Designing an antibody against a ParB family partition protein

The binder covers a largely helical surface of a ParB/RepB/Spo0J family partition protein from Actinoplanes, where an exposed tryptophan and several aliphatic side chains lie beside an arginine and a lysine. The structures and binding effects described here all come from computation, and none is measured.

Target sequence: MSEPVEIRLDRLLFPRPVPAGCDWAVIGLWVTHQRKTSSPVDPPIVVRPEGDYYRIVDGRHRTIAGHLAGRDAIAAIVEPNDE

Starting antibody Fv: VH: QVQLVQSGAEVKKPGSSVKVSCKASGGSIKKYIISWVRQAPGQGLEWMGWIYGSIGLTNYAQKFQGRVIITADESSNTAYMELNSLKSEDTAVYYCAKIHLGDLTVVDGNVLSGLDIWGQGTMVTVSS VL: DIVLTQTPLSLPVSLGDQASISCRSSQSLLKSNGSNSLHWYLQKPGQSPKLLIYKVSNRDSGVPDRFSGSGSGTDFTLKISRVEAEDLGVYFCSQFTNNGVATFGAGTKLELK

Binder residues are always marked heavy or light; the rest belong to the target. Numbering runs sequentially along each chain. Each candidate is built on and compared with the baseline, the best design so far.

Heavy Ser54, in CDR-H2, only grazes His67. Should heavy Ser54Ala be considered a gain-of-binding edit? Yes, it is predicted to gain binding. The alanine rests against His67, and heavy Val111 picks up a backbone-to-backbone hydrogen bond with Trp24. A methyl group probably suits the histidine ring better than a hydroxyl does. This candidate becomes the baseline.

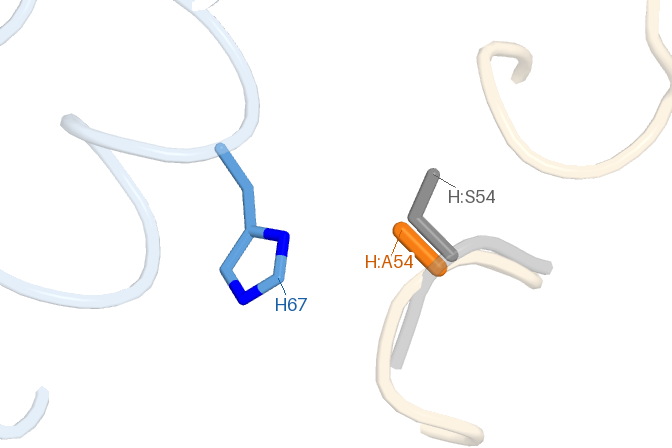
Heavy Ser54Ala beside His67, with the old side chain in gray, the new one in orange and the target in blue. In every panel, a dashed line is a polar contact in that particular model; the description keeps to bonds found in a majority of the models.

The next candidate combines heavy Tyr52Ser, Val106Ser and Gly109Asn with light Asn99Asp. Heavy Tyr52 lies against His67 and Leu68 and hydrogen-bonds to the Leu68 backbone. Heavy Val106 brushes Thr32, heavy Gly109 skims Trp24, Ala25 and Gly28, and light Asn99 grazes Cys22 and Trp24. Is this a favourable change? No, it is predicted to be very unfavourable, and no reliable binding arrangement emerges. Losing the tyrosine ring is a plausible cause, though the four edits cannot be separated.

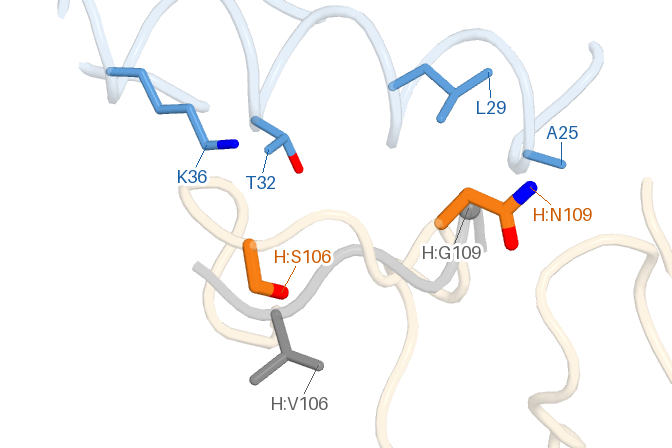
Heavy Gly109Asn and Val106Ser, laid onto the earlier design's pose, with Ala25, Leu29, Thr32 and Lys36.

In CDR-H3, heavy Val107 lightly touches Thr32, while heavy Gly109 sits by Trp24, Ala25 and Gly28. Do heavy Val107Leu and Gly109Arg reduce binding? Yes, predicted binding drops sharply, and the antibody's placement becomes uncertain. Both edits add bulk where the loop runs close to the helix, so crowding may be responsible.

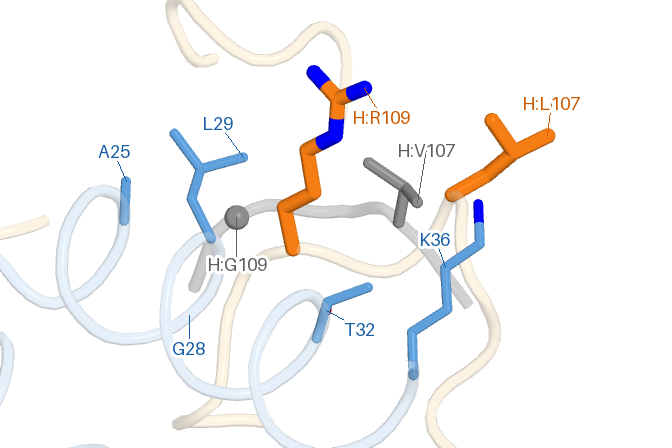
Heavy Gly109Arg and Val107Leu with Ala25, Gly28, Leu29, Thr32 and Lys36.

Heavy Leu112 leans on Trp24, which light Gly100 in CDR-L3 only just reaches. Is the effect of heavy Leu112Pro with light Gly100Tyr positive, negative or null? The computed effect on affinity is strongly negative, leaving no trustworthy model of the complex. Proline constrains the backbone and tyrosine needs far more room than glycine, so either could disturb the fit around Trp24.

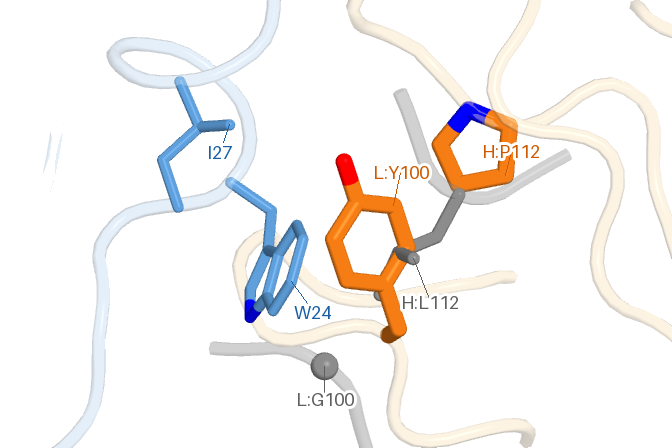
Light Gly100Tyr and heavy Leu112Pro, laid onto the earlier design's pose, with Trp24 and Ile27.

Heavy Ile55 nestles against Phe14, Ile64 and His67, and light Gly100 lies at the edge of Trp24. If we make heavy Ile55Leu and light Gly100Leu, do we lose affinity? Yes, predicted affinity falls steeply, again without a dependable placement. Both candidates that enlarge light Gly100 fare badly, suggesting little room there, although the different branching of heavy Leu55 could also matter.

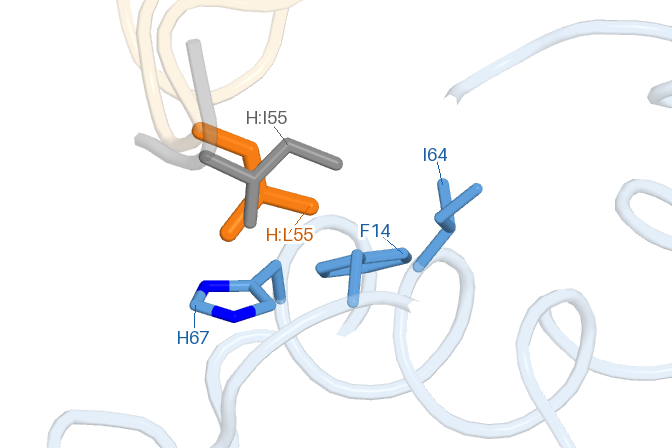
Heavy Ile55Leu with Phe14, Ile64 and His67.

Heavy Tyr52 meets His67 and Leu68 and bonds to the latter's backbone, while heavy Asn110 skims Trp24 and Ala25. Do heavy Tyr52Phe and Asn110Ser count as a gain in binding? No, the pair is predicted to lose binding. The phenylalanine keeps both neighbours and adds Ile64, but lacks the hydroxyl for the hydrogen bond, and the serine brushes only Trp24. Heavy Thr105 and Gly109 gain backbone hydrogen bonds to Lys36 and Ala25, respectively, while heavy Val111 loses its bond to Trp24. The lost bonds may outweigh the new ones.

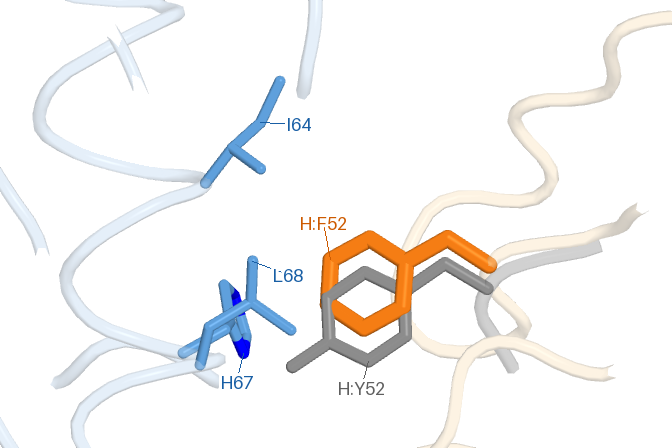
Heavy Tyr52Phe with Ile64, His67 and Leu68.

Heavy Leu101 makes glancing contact with Leu68, and light Lys31 in CDR-L1 has no lasting contact with the target. Is heavy Leu101Ile with light Lys31Asp favourable for binding? Yes, the prediction is favourable. The isoleucine settles against Leu68 and the aspartate against Ala25. Light Asn33 also reaches Leu29, though heavy Leu104 slips off the Arg35 side chain. A closer fit at either edited position could explain the gain, and both edits enter the baseline.

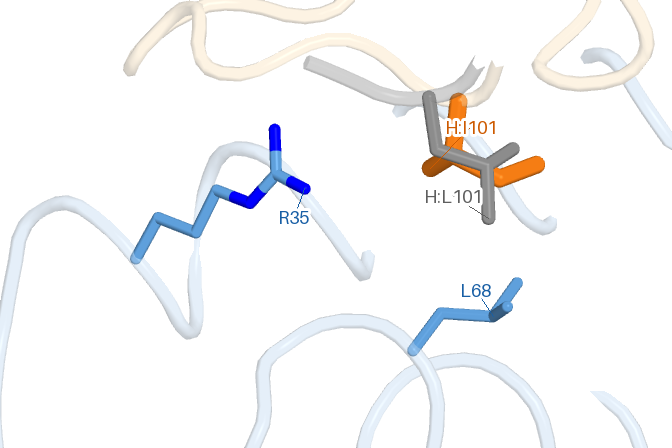
Heavy Leu101Ile with Arg35 and Leu68.

Heavy Val106 now rests on Thr32, heavy Gly109 skims Trp24, Ala25 and Gly28, and light Asn99 brushes Cys22 and Trp24. Do heavy Val106Asp and Gly109Asn, together with light Asn99Lys, reduce binding? Yes, modelled binding declines. The aspartate only grazes Thr32, while the asparagine and lysine add faint contacts with Leu29 and Gly21, respectively. Heavy Asn110 loses its close contact with Trp24, heavy Val111 its hydrogen bond there, and light Asp31 its hold on Ala25. A charged group may suit Thr32 poorly, or the combination may shift the loops.

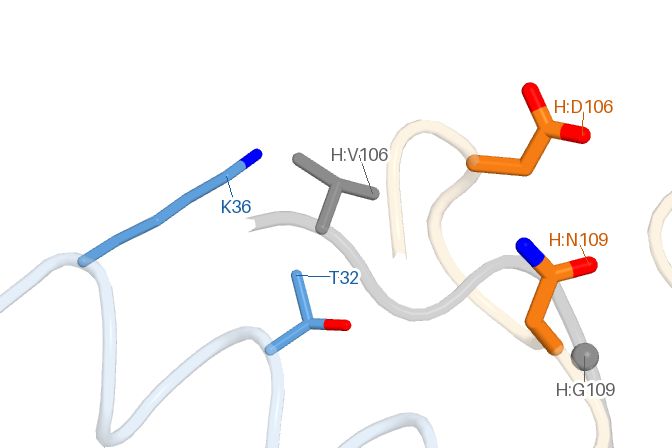
Heavy Gly109Asn and Val106Asp with Thr32 and Lys36.

Another candidate joins heavy Val111Thr to light Ser32Ala, Asn33Tyr and Asn98Asp. Heavy Val111 lies against Trp24 and Leu68, and both it and light Asn98 form backbone hydrogen bonds with Trp24. Light Asn33 bonds to the Ala25 backbone and touches Leu29, while light Ser32 has no stable partner. What is the effect on affinity? It is predicted to be strongly negative, with the binding arrangement unresolved. Adding a hydroxyl and a charge near Trp24 may be costly, but no edit is tested alone.

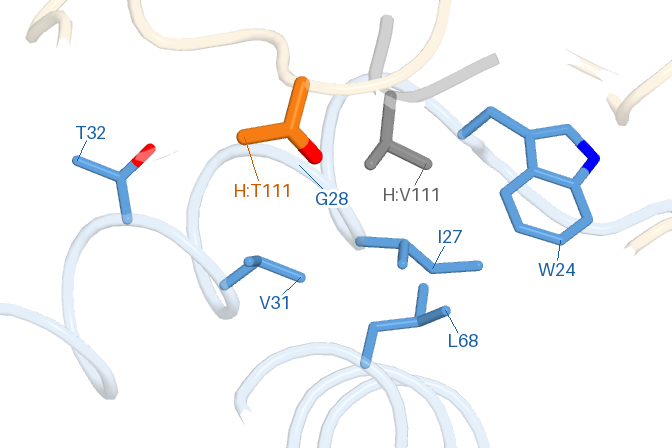
Heavy Val111Thr with Trp24, Ile27, Gly28, Val31, Thr32 and Leu68.

Heavy Leu57 rests on Trp24, and the backbone of heavy Gly102 bonds to Arg35. Heavy Asp103 grazes Arg35, and heavy Thr105 brushes Thr32, Arg35 and Lys36. If we make heavy Leu57Val, Gly102Arg, Asp103Glu and Thr105Asp, do we lose affinity? Yes, computed affinity falls. The shorter valine touches Val18 instead of Trp24, and heavy Ile33 also loses Trp24. The arginine and glutamate only skim Arg35, and the new aspartate makes no lasting contact. Thinner cover over Trp24 and the lost bond to Arg35 may both contribute.

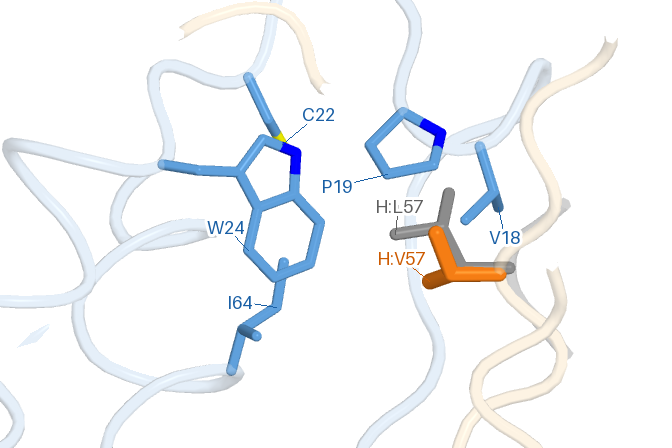
Heavy Leu57Val with Val18, Pro19, Cys22, Trp24 and Ile64.

Light Asn33 hydrogen-bonds to the Ala25 backbone and lies against Leu29. Should light Asn33Phe be considered a gain-of-binding edit? No, predicted binding is about the same. The ring covers Ala25 and Leu29, but the hydrogen bond goes, as does the contact between light Asp31 and Ala25. Gains and losses appear to cancel, and the baseline keeps its asparagine.

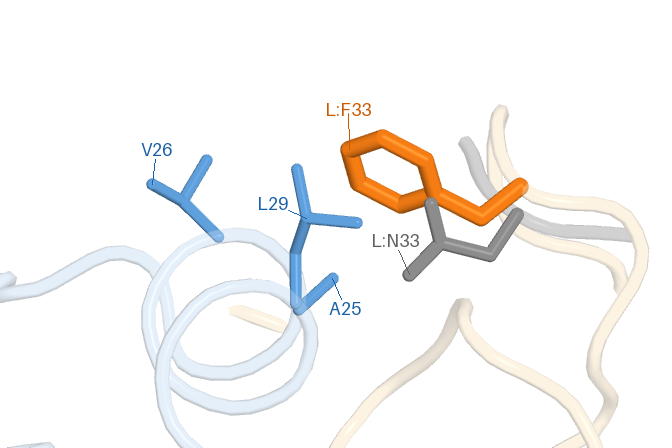
Light Asn33Phe with Ala25, Val26 and Leu29.

Heavy Leu104 bonds to Arg35 through its backbone, and heavy Asn110 sits against Trp24. Are heavy Leu104Val and Asn110Gln favourable together? No, they are predicted to be unfavourable for binding. The valine touches Arg35 without the hydrogen bond, while the glutamine reaches both Trp24 and Ala25. The missing bond may matter, but the contacts do not fully explain the loss.

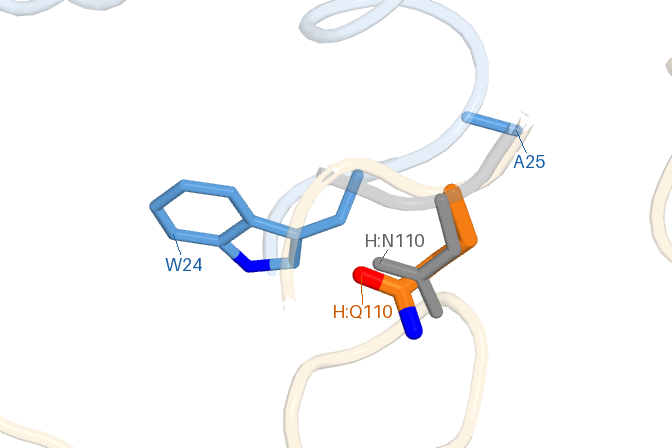
Heavy Asn110Gln with Trp24 and Ala25.

Heavy Leu57 touches Trp24, light Asn98 shares a backbone hydrogen bond with it, and light Asn99 brushes Cys22 and Trp24. Does heavy Leu57Met with light Asn98Ser and Asn99Ser reduce binding? No, it is predicted to increase it. The methionine spans Val18, Cys22, Trp24 and Ile64, the serines preserve the asparagines' contacts, and heavy Ala54 regains close contact with His67. A long, flexible side chain plausibly fills this nonpolar patch better, though the serines may also help. All three edits join the baseline.

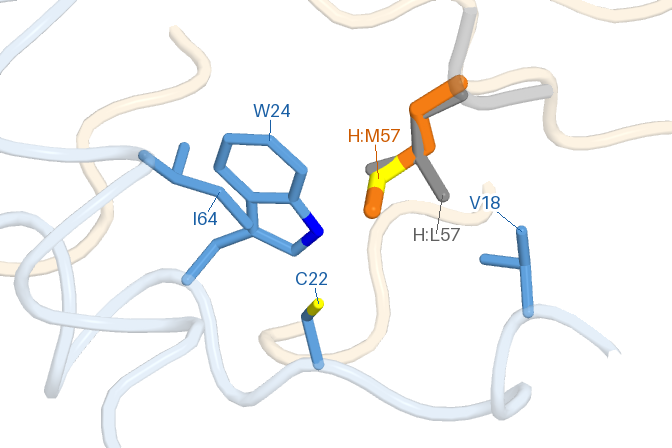
Heavy Leu57Met with Val18, Cys22, Trp24 and Ile64.

Now heavy Leu104Asp comes with light Asn33Phe, Asp60Phe and Thr97Asp. Heavy Leu104 has its backbone bond to Arg35, and light Asn33 bonds to Ala25 and touches Leu29. Light Asp60 and Thr97 make no consistent target contact. Is the effect on affinity positive, negative or null? The computed effect is positive. Heavy Asp104 keeps the backbone bond, and its negative charge may suit Arg35. Light Phe33 covers Ala25, Val26 and Leu29, while the other two positions stay out of contact. Because light Asn33Phe alone was neutral, the gain probably depends on the accompanying edits or the newer baseline. All four are carried forward.

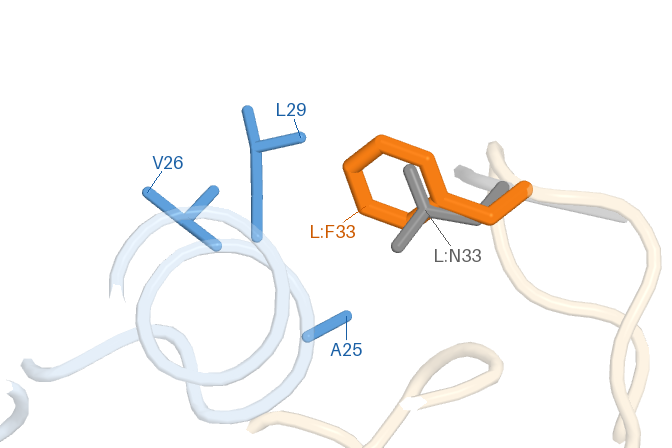
Light Asn33Phe with Ala25, Val26 and Leu29.

Heavy Leu112 still leans on Trp24. If we make heavy Leu112Ala, do we lose affinity? Yes, predicted affinity falls sharply. The alanine no longer holds the target, heavy Met57 loses Trp24, and heavy Asp104 and Thr105 lose their hold on Arg35. New contacts from heavy Ile33 to Leu68 and from heavy Val111 to Gly28 and Val31 do not compensate. The leucine appears both to cover the tryptophan and to position CDR-H3.

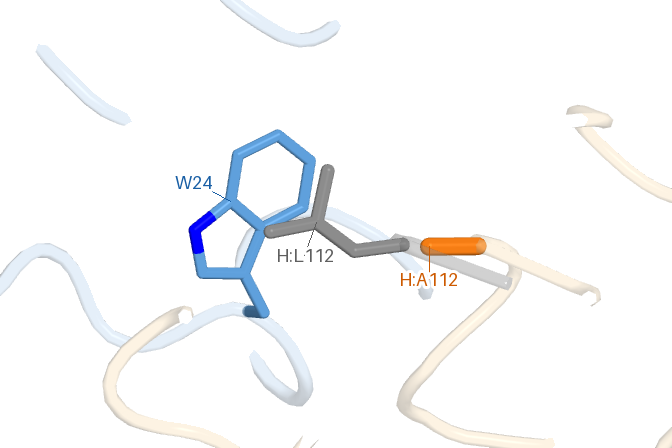
Heavy Leu112Ala with Trp24.

The best design carries heavy Ser54Ala, Leu57Met, Leu101Ile and Leu104Asp, and light Lys31Asp, Asn33Phe, Asp60Phe, Thr97Asp, Asn98Ser and Asn99Ser. It is predicted to bind far better than the start, with a confidently modelled interface.

Final sequence: VH: QVQLVQSGAEVKKPGSSVKVSCKASGGSIKKYIISWVRQAPGQGLEWMGWIYGAIGMTNYAQKFQGRVIITADESSNTAYMELNSLKSEDTAVYYCAKIHIGDDTVVDGNVLSGLDIWGQGTMVTVSS VL: DIVLTQTPLSLPVSLGDQASISCRSSQSLLDSFGSNSLHWYLQKPGQSPKLLIYKVSNRFSGVPDRFSGSGSGTDFTLKISRVEAEDLGVYFCSQFDSSGVATFGAGTKLELK

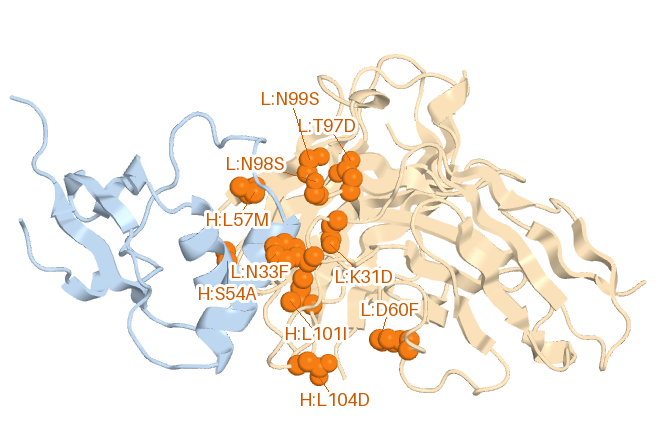
The whole final complex, with the target in pale blue, the binder in pale orange and side chains that differ from the start as orange spheres.

The predictions favour a binder that encloses Trp24, using heavy Trp50, Met57, Asn110, Val111 and Leu112, with backbone hydrogen bonds from heavy Val111 and light Ser98. The patch formed by Phe14, Ile64, His67 and Leu68 suits aromatic and nonpolar side chains: heavy Tyr52, Ala54, Ile55 and Ile101. Along the helix, the favoured design sets heavy Val106 and Val107 by Thr32, offers Arg35 backbone bonds from heavy Gly102 and Asp104, and accepts light Asp31 and Phe33 by Ala25.

The clearest predicted hazard is shrinking heavy Leu112. With less certainty, since these edits come in groups, the predictions also discourage enlarging light Gly100 or heavy Gly109, replacing heavy Tyr52, shortening heavy Leu57, and making heavy Val106 or Val111 polar.